Client: My target is a glyoxalase/bleomycin resistance protein/dioxygenase from Actinomycetes: MNAPTTTRPGAWPTLSYRDAEAAVRYLTEVVGFTESVVHPGGPDRPIAHAELLWPDGGGIMFGSEPTEPRWSGSAGGPGTGTAYLSTDDVAGVAARVAAAGWTVLRELAETDYGSREFAFLDPEGNAWSVGSYPGAQGG

The starting binder is an antibody Fv: VH: QVQLVQSGAEVKKPGASVKVSCKAFGYTFTEFYLHWVRQAPGQGLEWVGWIKPKSGRTNYAQKFQGRVTMTRDTSISTAYMELSRLRSDDTAVYYCAREGGLAFGLAIWGQGTMVTVSS VL: DIQMTQSPSSVSASVGDRVTIACRASESVGKYFNWYQQRPGKAPQLLIYAADNLASGVPSRFSGSGSGTDFTLTINSLQPEDFATYYCQQNLSSNSTFGGGTKLEIK

Predicted starting complex, target first:
């Protein structure tokens, strides 16, 4: 069957946060994710599962880091993740990161492959690169 | 005019529960987090918790976990804080306060509700 | 929880003085940091938000500074109506916390 191709995201980076409820708030307010799903957990894990969507496609998943070791989606724990976000509004993200007082790893600049980019640490130390390069689109 | 109006003073015995209400006026109730903050006589401000009225999600200070329940009724723009198993050191003024966002602080405060716990 | 350590706990000063109040967070809160003024018998009022922005209606003699862990509130040319208790607050973490307060008494 040759229905029109519709692409849904098949890859969802998983991250860890000790304070996942705070992460829902600042990843949406500062970085620019939109909230899709937030499932509450118990007293030791206020967020069992969160899904945030990126306006230009894709998303991330995370939950509150448990207080005791058990199976985890992230071998390194909070602050060990990194991701690249593609947007036409890199300057807007950079301005909000600066207003929030977060650590900037690389200042906003042009790259030699034609992207405007910067990089920062969120409050729990997960690293983010934000750039105008959309990845190889094949088209 | 934006304001928060709280229920009246309460006198309770140890072991009882109290439920304080906070009615919002002049803004879209579901847009902003609502916090509860208490102040014992002669003491400083102590954060109790918050509720996100749209979803009903809550977060409580560890000290109150298991004794406090925050709820809301969005049809009447009203939030509630219930504190159970009261003890004399729960005697305080209880405030509700609206957040403008993470960095924008608690810009709108209710008038406070005195809760007295005495035997 | 992020602890907020406020100093001094009290200060006495004269009208016209410059007063500085400090607050330290036990871990970085970026600019998710606020100051409140509470006059006797009243609810607290937001004074400074996002570390260094004056809330609506607050006189320009008040200013805030800092980012991360170390924050200050400054009152230039102290006025009689500034008699109050001042509280700092972080609101980055899901468990918000207040400092212990600084009582300002005007001589």
């Amino acid at each position: 069957m040759n229905a029109p191709t519709t692409t849904r995201p098949g890859a969802w980076p998983t991250l860890s946060y000790r304070d996942a409820e705070a992460a829902v708030r600042y990843l949406t307010e500062v970085v620019g994710f939109t909230e899709s799903v937030v499932h509450p957990g118990g007293p030791d894990r206020p967020i069992a599962h969160a899904e945030l969507l990126w306006p230009d496609g894709g998303g991330i998943m995370f939950g509150s880091e448990p207080t005791e070791p058990r199976w985890s989606g992230s071998a390194g724990g909070p602050g060990t993740g990194t991701a690249y976000l593609s947007t036409d509004d890199v300057a807007g993200v950079a301005a909000r990161v600066a207003a929030a007082g977060w650590t900037v790893l690389r200042e906003l600049a042009e790259t030699d492959y034609g992207s405007r980019e910067f990089a920062f640490l969120d409050p729990e130390g997960n690293a983010w690169s934000v750039g105008s390069y959309p990845g190889a689109q094949g088209g | 005019q934006v304001q928060l109006v709280q229920s009246g003073a309460e006198v309770k015995k140890p072991g009882a529960s109290v439920k304080v209400s906070c009615k919002a006026f002049g803004y879209t109730f579901t847009e902003f987090y609502l916090h509860w903050v208490r102040q014992a006589p002669g003491q400083g401000l102590e954060w109790v918790g918050w509720i996100k009225p749209k979803s009903g999600r809550t977060n409580y200070a560890q000290k109150f976990q298991g004794r406090v329940t925050m709820t809301r009724d969005t049809s009447i723009s009203t939030a509630y804080m219930e504190l159970s198993r009261l003890r004399s050191d729960d005697t305080a003024v209880y405030y509700c306060a609206r957040e403008g966002g993470l960095a924008f602080g608690l810009a709108i405060w209710g008038q406070g509700t005195m809760v007295t716990v005495s035997s | 929880d992020i602890q907020m350590t406020q100093s001094p706990s009290s200060v006495s000063a004269s009208v016209g003085d410059r007063v500085t109040i400090a607050c330290r967070a036990s871990e970085s809160v970026g600019k998710y940091f606020n100051w409140y003024q509470q006059r006797p018998g009243k609810a607290p009022q937001l004074l400074i938000y996002a570390a260094d922005n004056l809330a609506s209606g607050v006189p320009s003699r008040f200013s805030g500074s800092g980012s991360g862990t170390d924050f200050t509130l400054t009152i230039n040319s102290l006025q009689p109506e500034d008699f109050a208790t001042y509280y700092c607050q972080q609101n980055l973490s899901s468990n918000s916390t207040f400092g212990g307060g600084t009582k300002l008494e005007i001589k």

Where do they meet?

Consultant: Mainly along two helical stretches of the target, E21 to V30 and A98 to A100, plus nearby loops and the strand residues E35 and V38. The heavy chain faces a charged patch around target E21, R25 and E35, while the light chain reaches target D19, Y26, A100 and P123. Numbering is sequential along each chain, with no antibody scheme. All structures and outcomes here are computer predictions from a model of the interface, not measurements.

Client: In the first step, is binding lower or higher after light G30R and S93A?

Consultant: Far lower, by prediction. Light G30 only grazes target A100 and G101, and light S93 grazes target D19 and A22. The variant has no reliable pose, so its contacts cannot explain the loss or single out either change. The parent sequence stays.

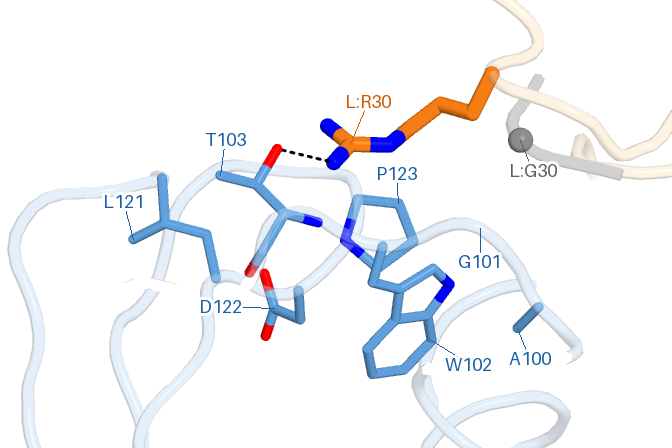
Light G30R near target A100, G101, W102 and P123, with the old side chain gray, the new one orange and target residues blue. Dashes in these pictures mark polar contacts in a single prediction; the text counts only contacts that most of the models share.

Client: Does the variant with heavy Y33N and R57K bind more tightly than the parent sequence?

Consultant: No, it is predicted to bind far less tightly, and is dropped. Heavy Y33 rests against target R25, while heavy R57 forms salt bridges with target E21 and E35 and touches V38. The new pose is uncertain. Asparagine lacks the ring, and lysine may not span two acids as arginine does, so either could contribute.

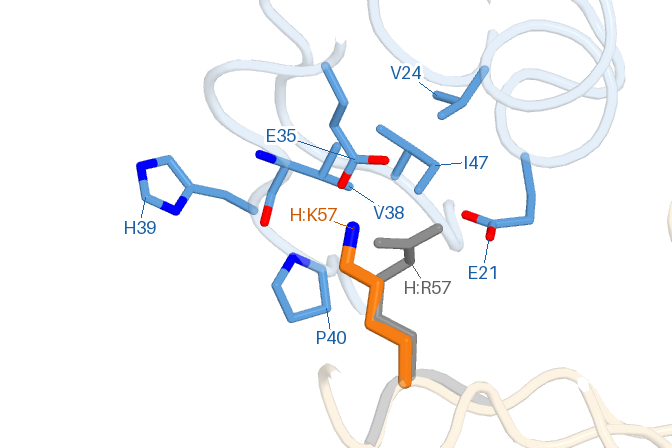
Heavy R57K, overlaid on the earlier pose, near target E21, E35 and V38.

Client: Do heavy R57G and E99Q reduce binding?

Consultant: Yes, predicted binding falls sharply, and neither is kept. The variant cannot be placed with confidence. Both changes remove a charge, so the likely cost is the salt bridges from heavy R57 to target E21 and E35, and from heavy E99 to target R25.

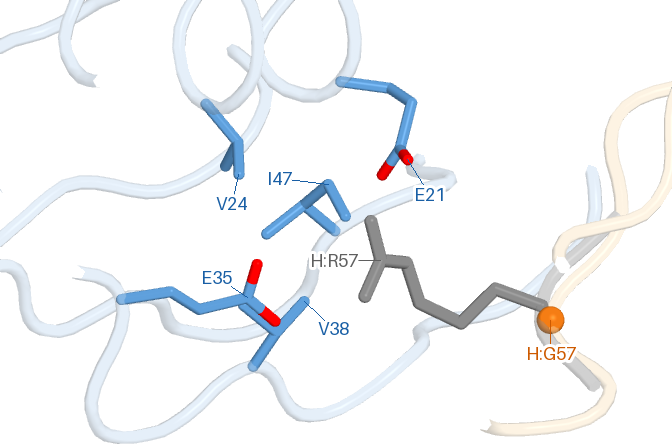
Heavy R57G, overlaid on the earlier pose, near target E21, E35 and V38.

Client: Do heavy R57H and light S94H push affinity up or down?

Consultant: Down, in the model, so the parent sequence stands. Light S94 hydrogen bonds to target D19 and lies against E21, where a ring might fit poorly. At heavy 57, a shorter, mostly neutral histidine probably cannot replace the salt bridges. No dependable pose confirms either idea.

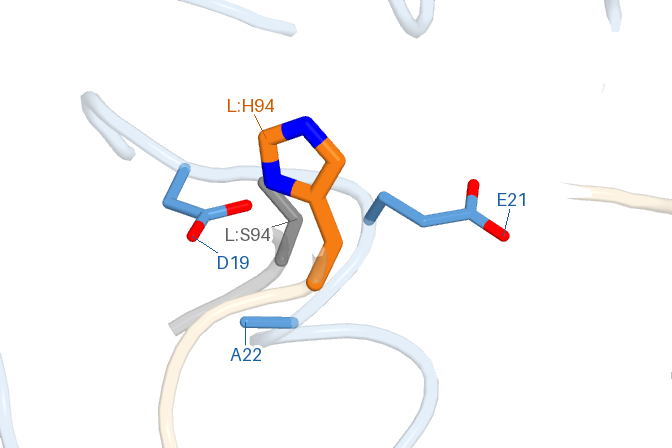
Light S94H beside target D19, E21 and A22.

Client: Is binding preserved, improved or reduced following heavy L102N?

Consultant: Preserved, as predicted. This CDR-H3 leucine only brushes target E29, and asparagine only brushes target R96, so neither seems to contribute much. The change is not carried forward.

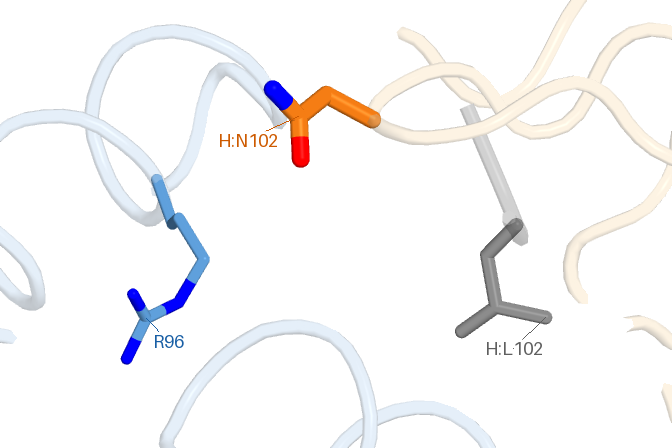
Heavy L102N near target R96, with the old binder overlaid on the new pose.

Client: Might heavy L102K be expected to bind more poorly?

Consultant: No, it is expected to bind better, and it enters the parent sequence. The lysine has no lasting contact with the target, so contacts do not explain the gain. Longer-range attraction to the site's acidic residues is possible, and would fit the lack of effect from neutral asparagine.

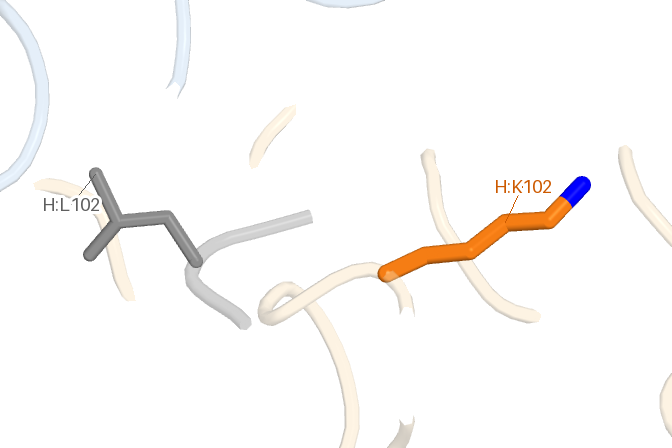
Heavy L102K, with the old binder overlaid on the new pose and no target residue close enough to draw.

Client: Is binding lower or higher after light S93M?

Consultant: Higher, by prediction, and the change is kept. Serine hardly reaches target D19 and A22, whereas methionine lies against D19. The longer side chain plausibly covers more surface, although light K31 loses a contact with target A99.

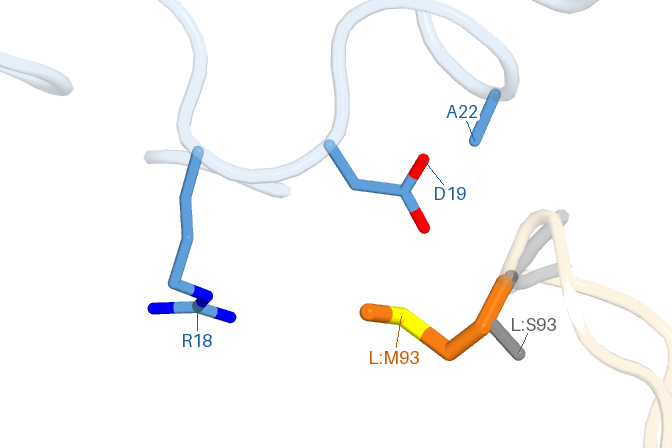
Light S93M near target R18, D19 and A22.

Client: Does the variant with heavy A103L and light Y32F bind more tightly than the parent sequence?

Consultant: Yes, more tightly in the model, and both carry forward. Heavy A103 has no stable contact, but leucine reaches target A100. Light 32 loses its hydroxyl and keeps its ring against target A100 and W102. Heavy F104 also settles onto target R25 and E29. Better nonpolar packing is a reasonable inference, though this step cannot divide the credit.

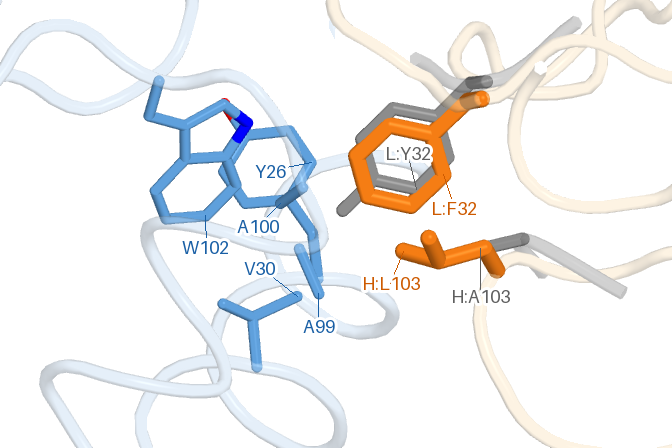
Light Y32F and heavy A103L near target Y26, V30, A100 and W102.

Client: Do heavy R57Y and light S94N reduce binding?

Consultant: Yes, modelled binding drops, and both are set aside. The tyrosine touches target P40, but the salt bridges to E21 and E35 are gone. Light N94 keeps the backbone hydrogen bond to target D19, while its other hydrogen bond moves to E21. Heavy W50 loses contact with target E21, and heavy F104 with target R25 and E29. Every variant replacing heavy R57 fares worse, which suggests it matters, though each includes a second change.

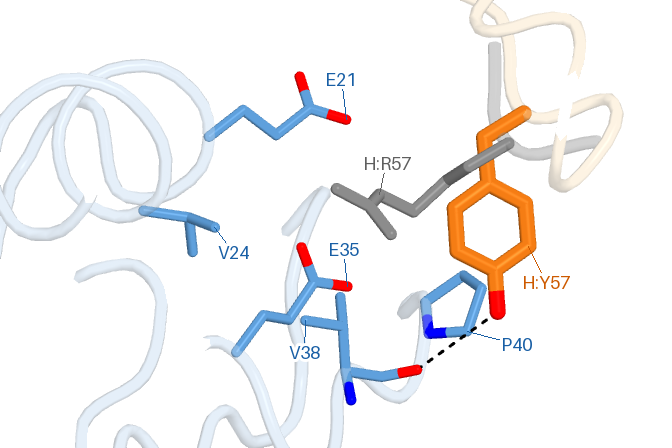
Heavy R57Y near target E21, E35, V38 and P40.

Client: In your opinion, does light F32R push affinity up or down?

Consultant: Down, as computed, so phenylalanine stays. Arginine gains a salt bridge to target E29 but gives up the packing against A100 and W102. Heavy L103 and F104 lose their contacts too. Heavy K102 now touches target E29, but heavy E99 also comes close to that acid, with like charge. The new bridge apparently cannot repay the disruption.

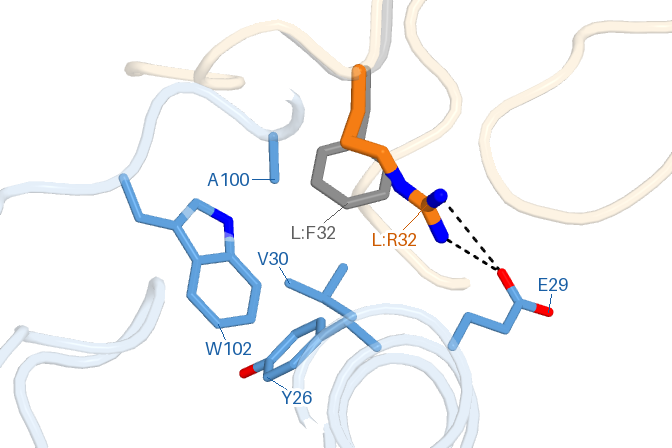
Light F32R near target E29, A100 and W102.

Client: Is binding preserved, improved or reduced following heavy Y33F?

Consultant: It is predicted to be preserved. Either ring rests against target R25, suggesting that the hydroxyl adds little. The parent sequence keeps tyrosine.

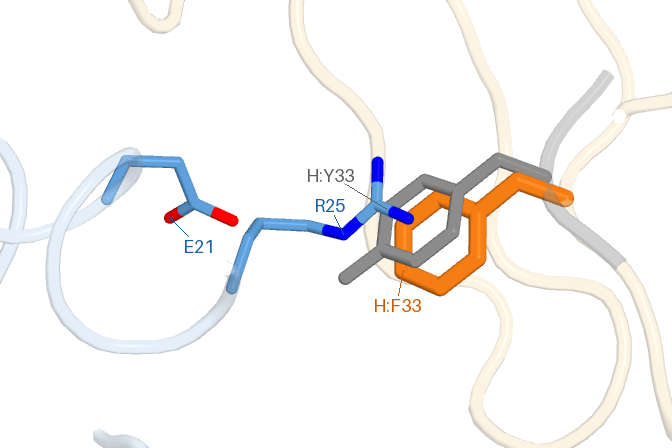
Heavy Y33F beside target E21 and R25.

Client: Might the variant with light G30R and F32Y bind more poorly?

Consultant: Yes, poorer binding is expected, and neither is adopted. Unlike glycine, the arginine presses against target G101 and W102 and hydrogen bonds to the P123 backbone. The tyrosine stays on target A100 and hydrogen bonds to W102, and heavy L103 gains target A99. These added contacts do not explain the loss. Burying polar groups or losing glycine's flexibility may carry a cost.

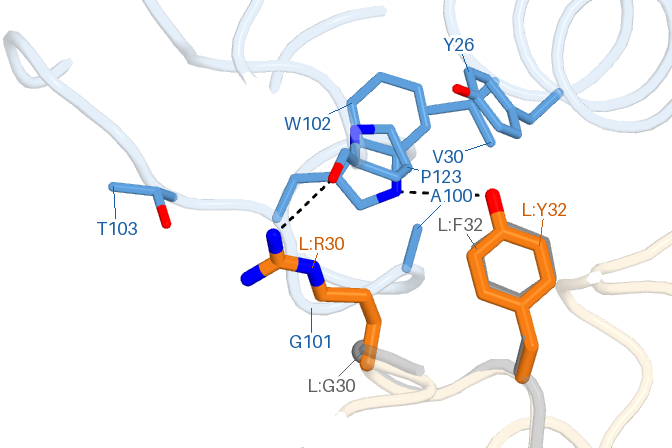
Light F32Y and G30R near target A100, G101, W102 and P123.

Client: Is binding lower or higher after heavy F104Y and light N91S?

Consultant: Neither; the prediction is essentially the same, so the parent sequence is unchanged. Heavy Y104 retains the packing against target R25 and E29 and adds a hydrogen bond to the R25 backbone. Light 91 loses its faint touch on target R25, and heavy L103 leaves target A100. Gains and losses may cancel.

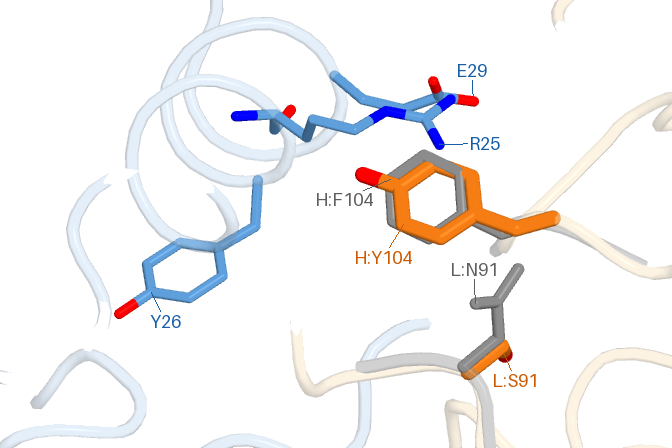
Heavy F104Y and light N91S near target R25, Y26 and E29.

Client: Does the variant with light F32Y and A55D bind more tightly?

Consultant: No, less tightly by prediction, and it is not kept. Either ring at light 32 meets target A100 and W102, and neither residue at light 55 makes steady contact, so the contacts offer no explanation. Both variants restoring light Y32 fare worse, hinting that the hydroxyl is unwelcome, but neither isolates it.

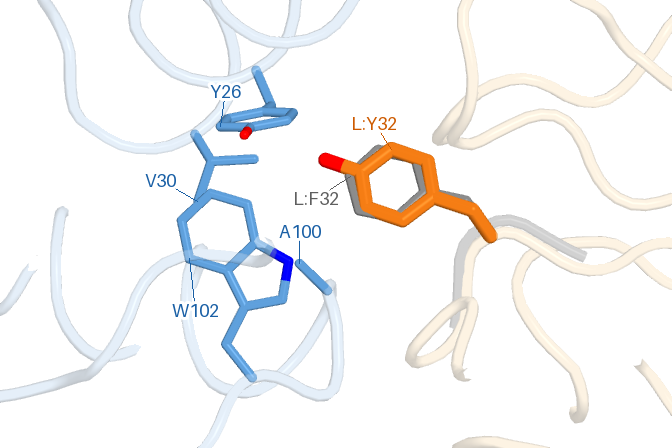
Light F32Y near target Y26, V30, A100 and W102.

Client: Which design ranks best overall?

Consultant: The one with heavy L102K and A103L and light Y32F and S93M, predicted to bind far better than the start: VH: QVQLVQSGAEVKKPGASVKVSCKAFGYTFTEFYLHWVRQAPGQGLEWVGWIKPKSGRTNYAQKFQGRVTMTRDTSISTAYMELSRLRSDDTAVYYCAREGGKLFGLAIWGQGTMVTVSS VL: DIQMTQSPSSVSASVGDRVTIACRASESVGKFFNWYQQRPGKAPQLLIYAADNLASGVPSRFSGSGSGTDFTLTINSLQPEDFATYYCQQNLMSNSTFGGGTKLEIK

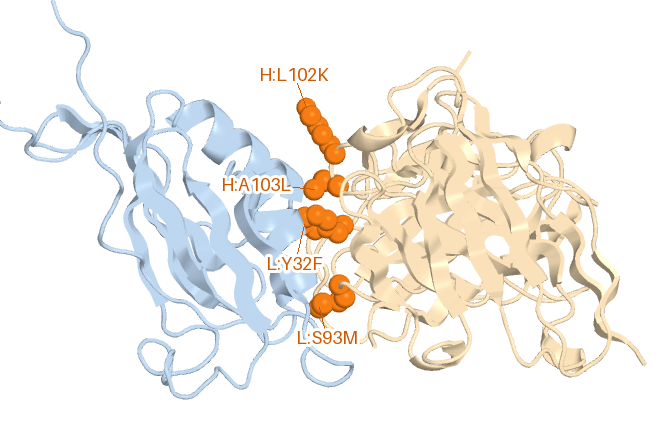
The whole final complex, with the target pale blue, the binder pale orange and side chains that differ from the start as orange spheres.

Client: What does this target want from a binder?

Consultant: At the charged patch, the predictions favor opposite charges: heavy R57 against target E21 and E35, heavy K52 against target E35, and heavy E99 against target R25. Aromatic rings at heavy 33, 50 and 104 surround target R25, and either phenylalanine or tyrosine appears acceptable at heavy 33 and 104.

Elsewhere they favor nonpolar packing, with heavy L103 on target A100, light F32 on target A100 and W102, and light L92 on target Y26 and P123. Light K31 adds a backbone hydrogen bond to target A100. Target D19 suits methionine at light 93 beside a small hydrogen-bonding serine at light 94, and lysine is favored at heavy 102 even without steady contact.

They argue against arginine at light 32 and, on the evidence of paired changes only, against replacing heavy R57 or E99, removing the heavy 33 ring, or enlarging light G30 or S94.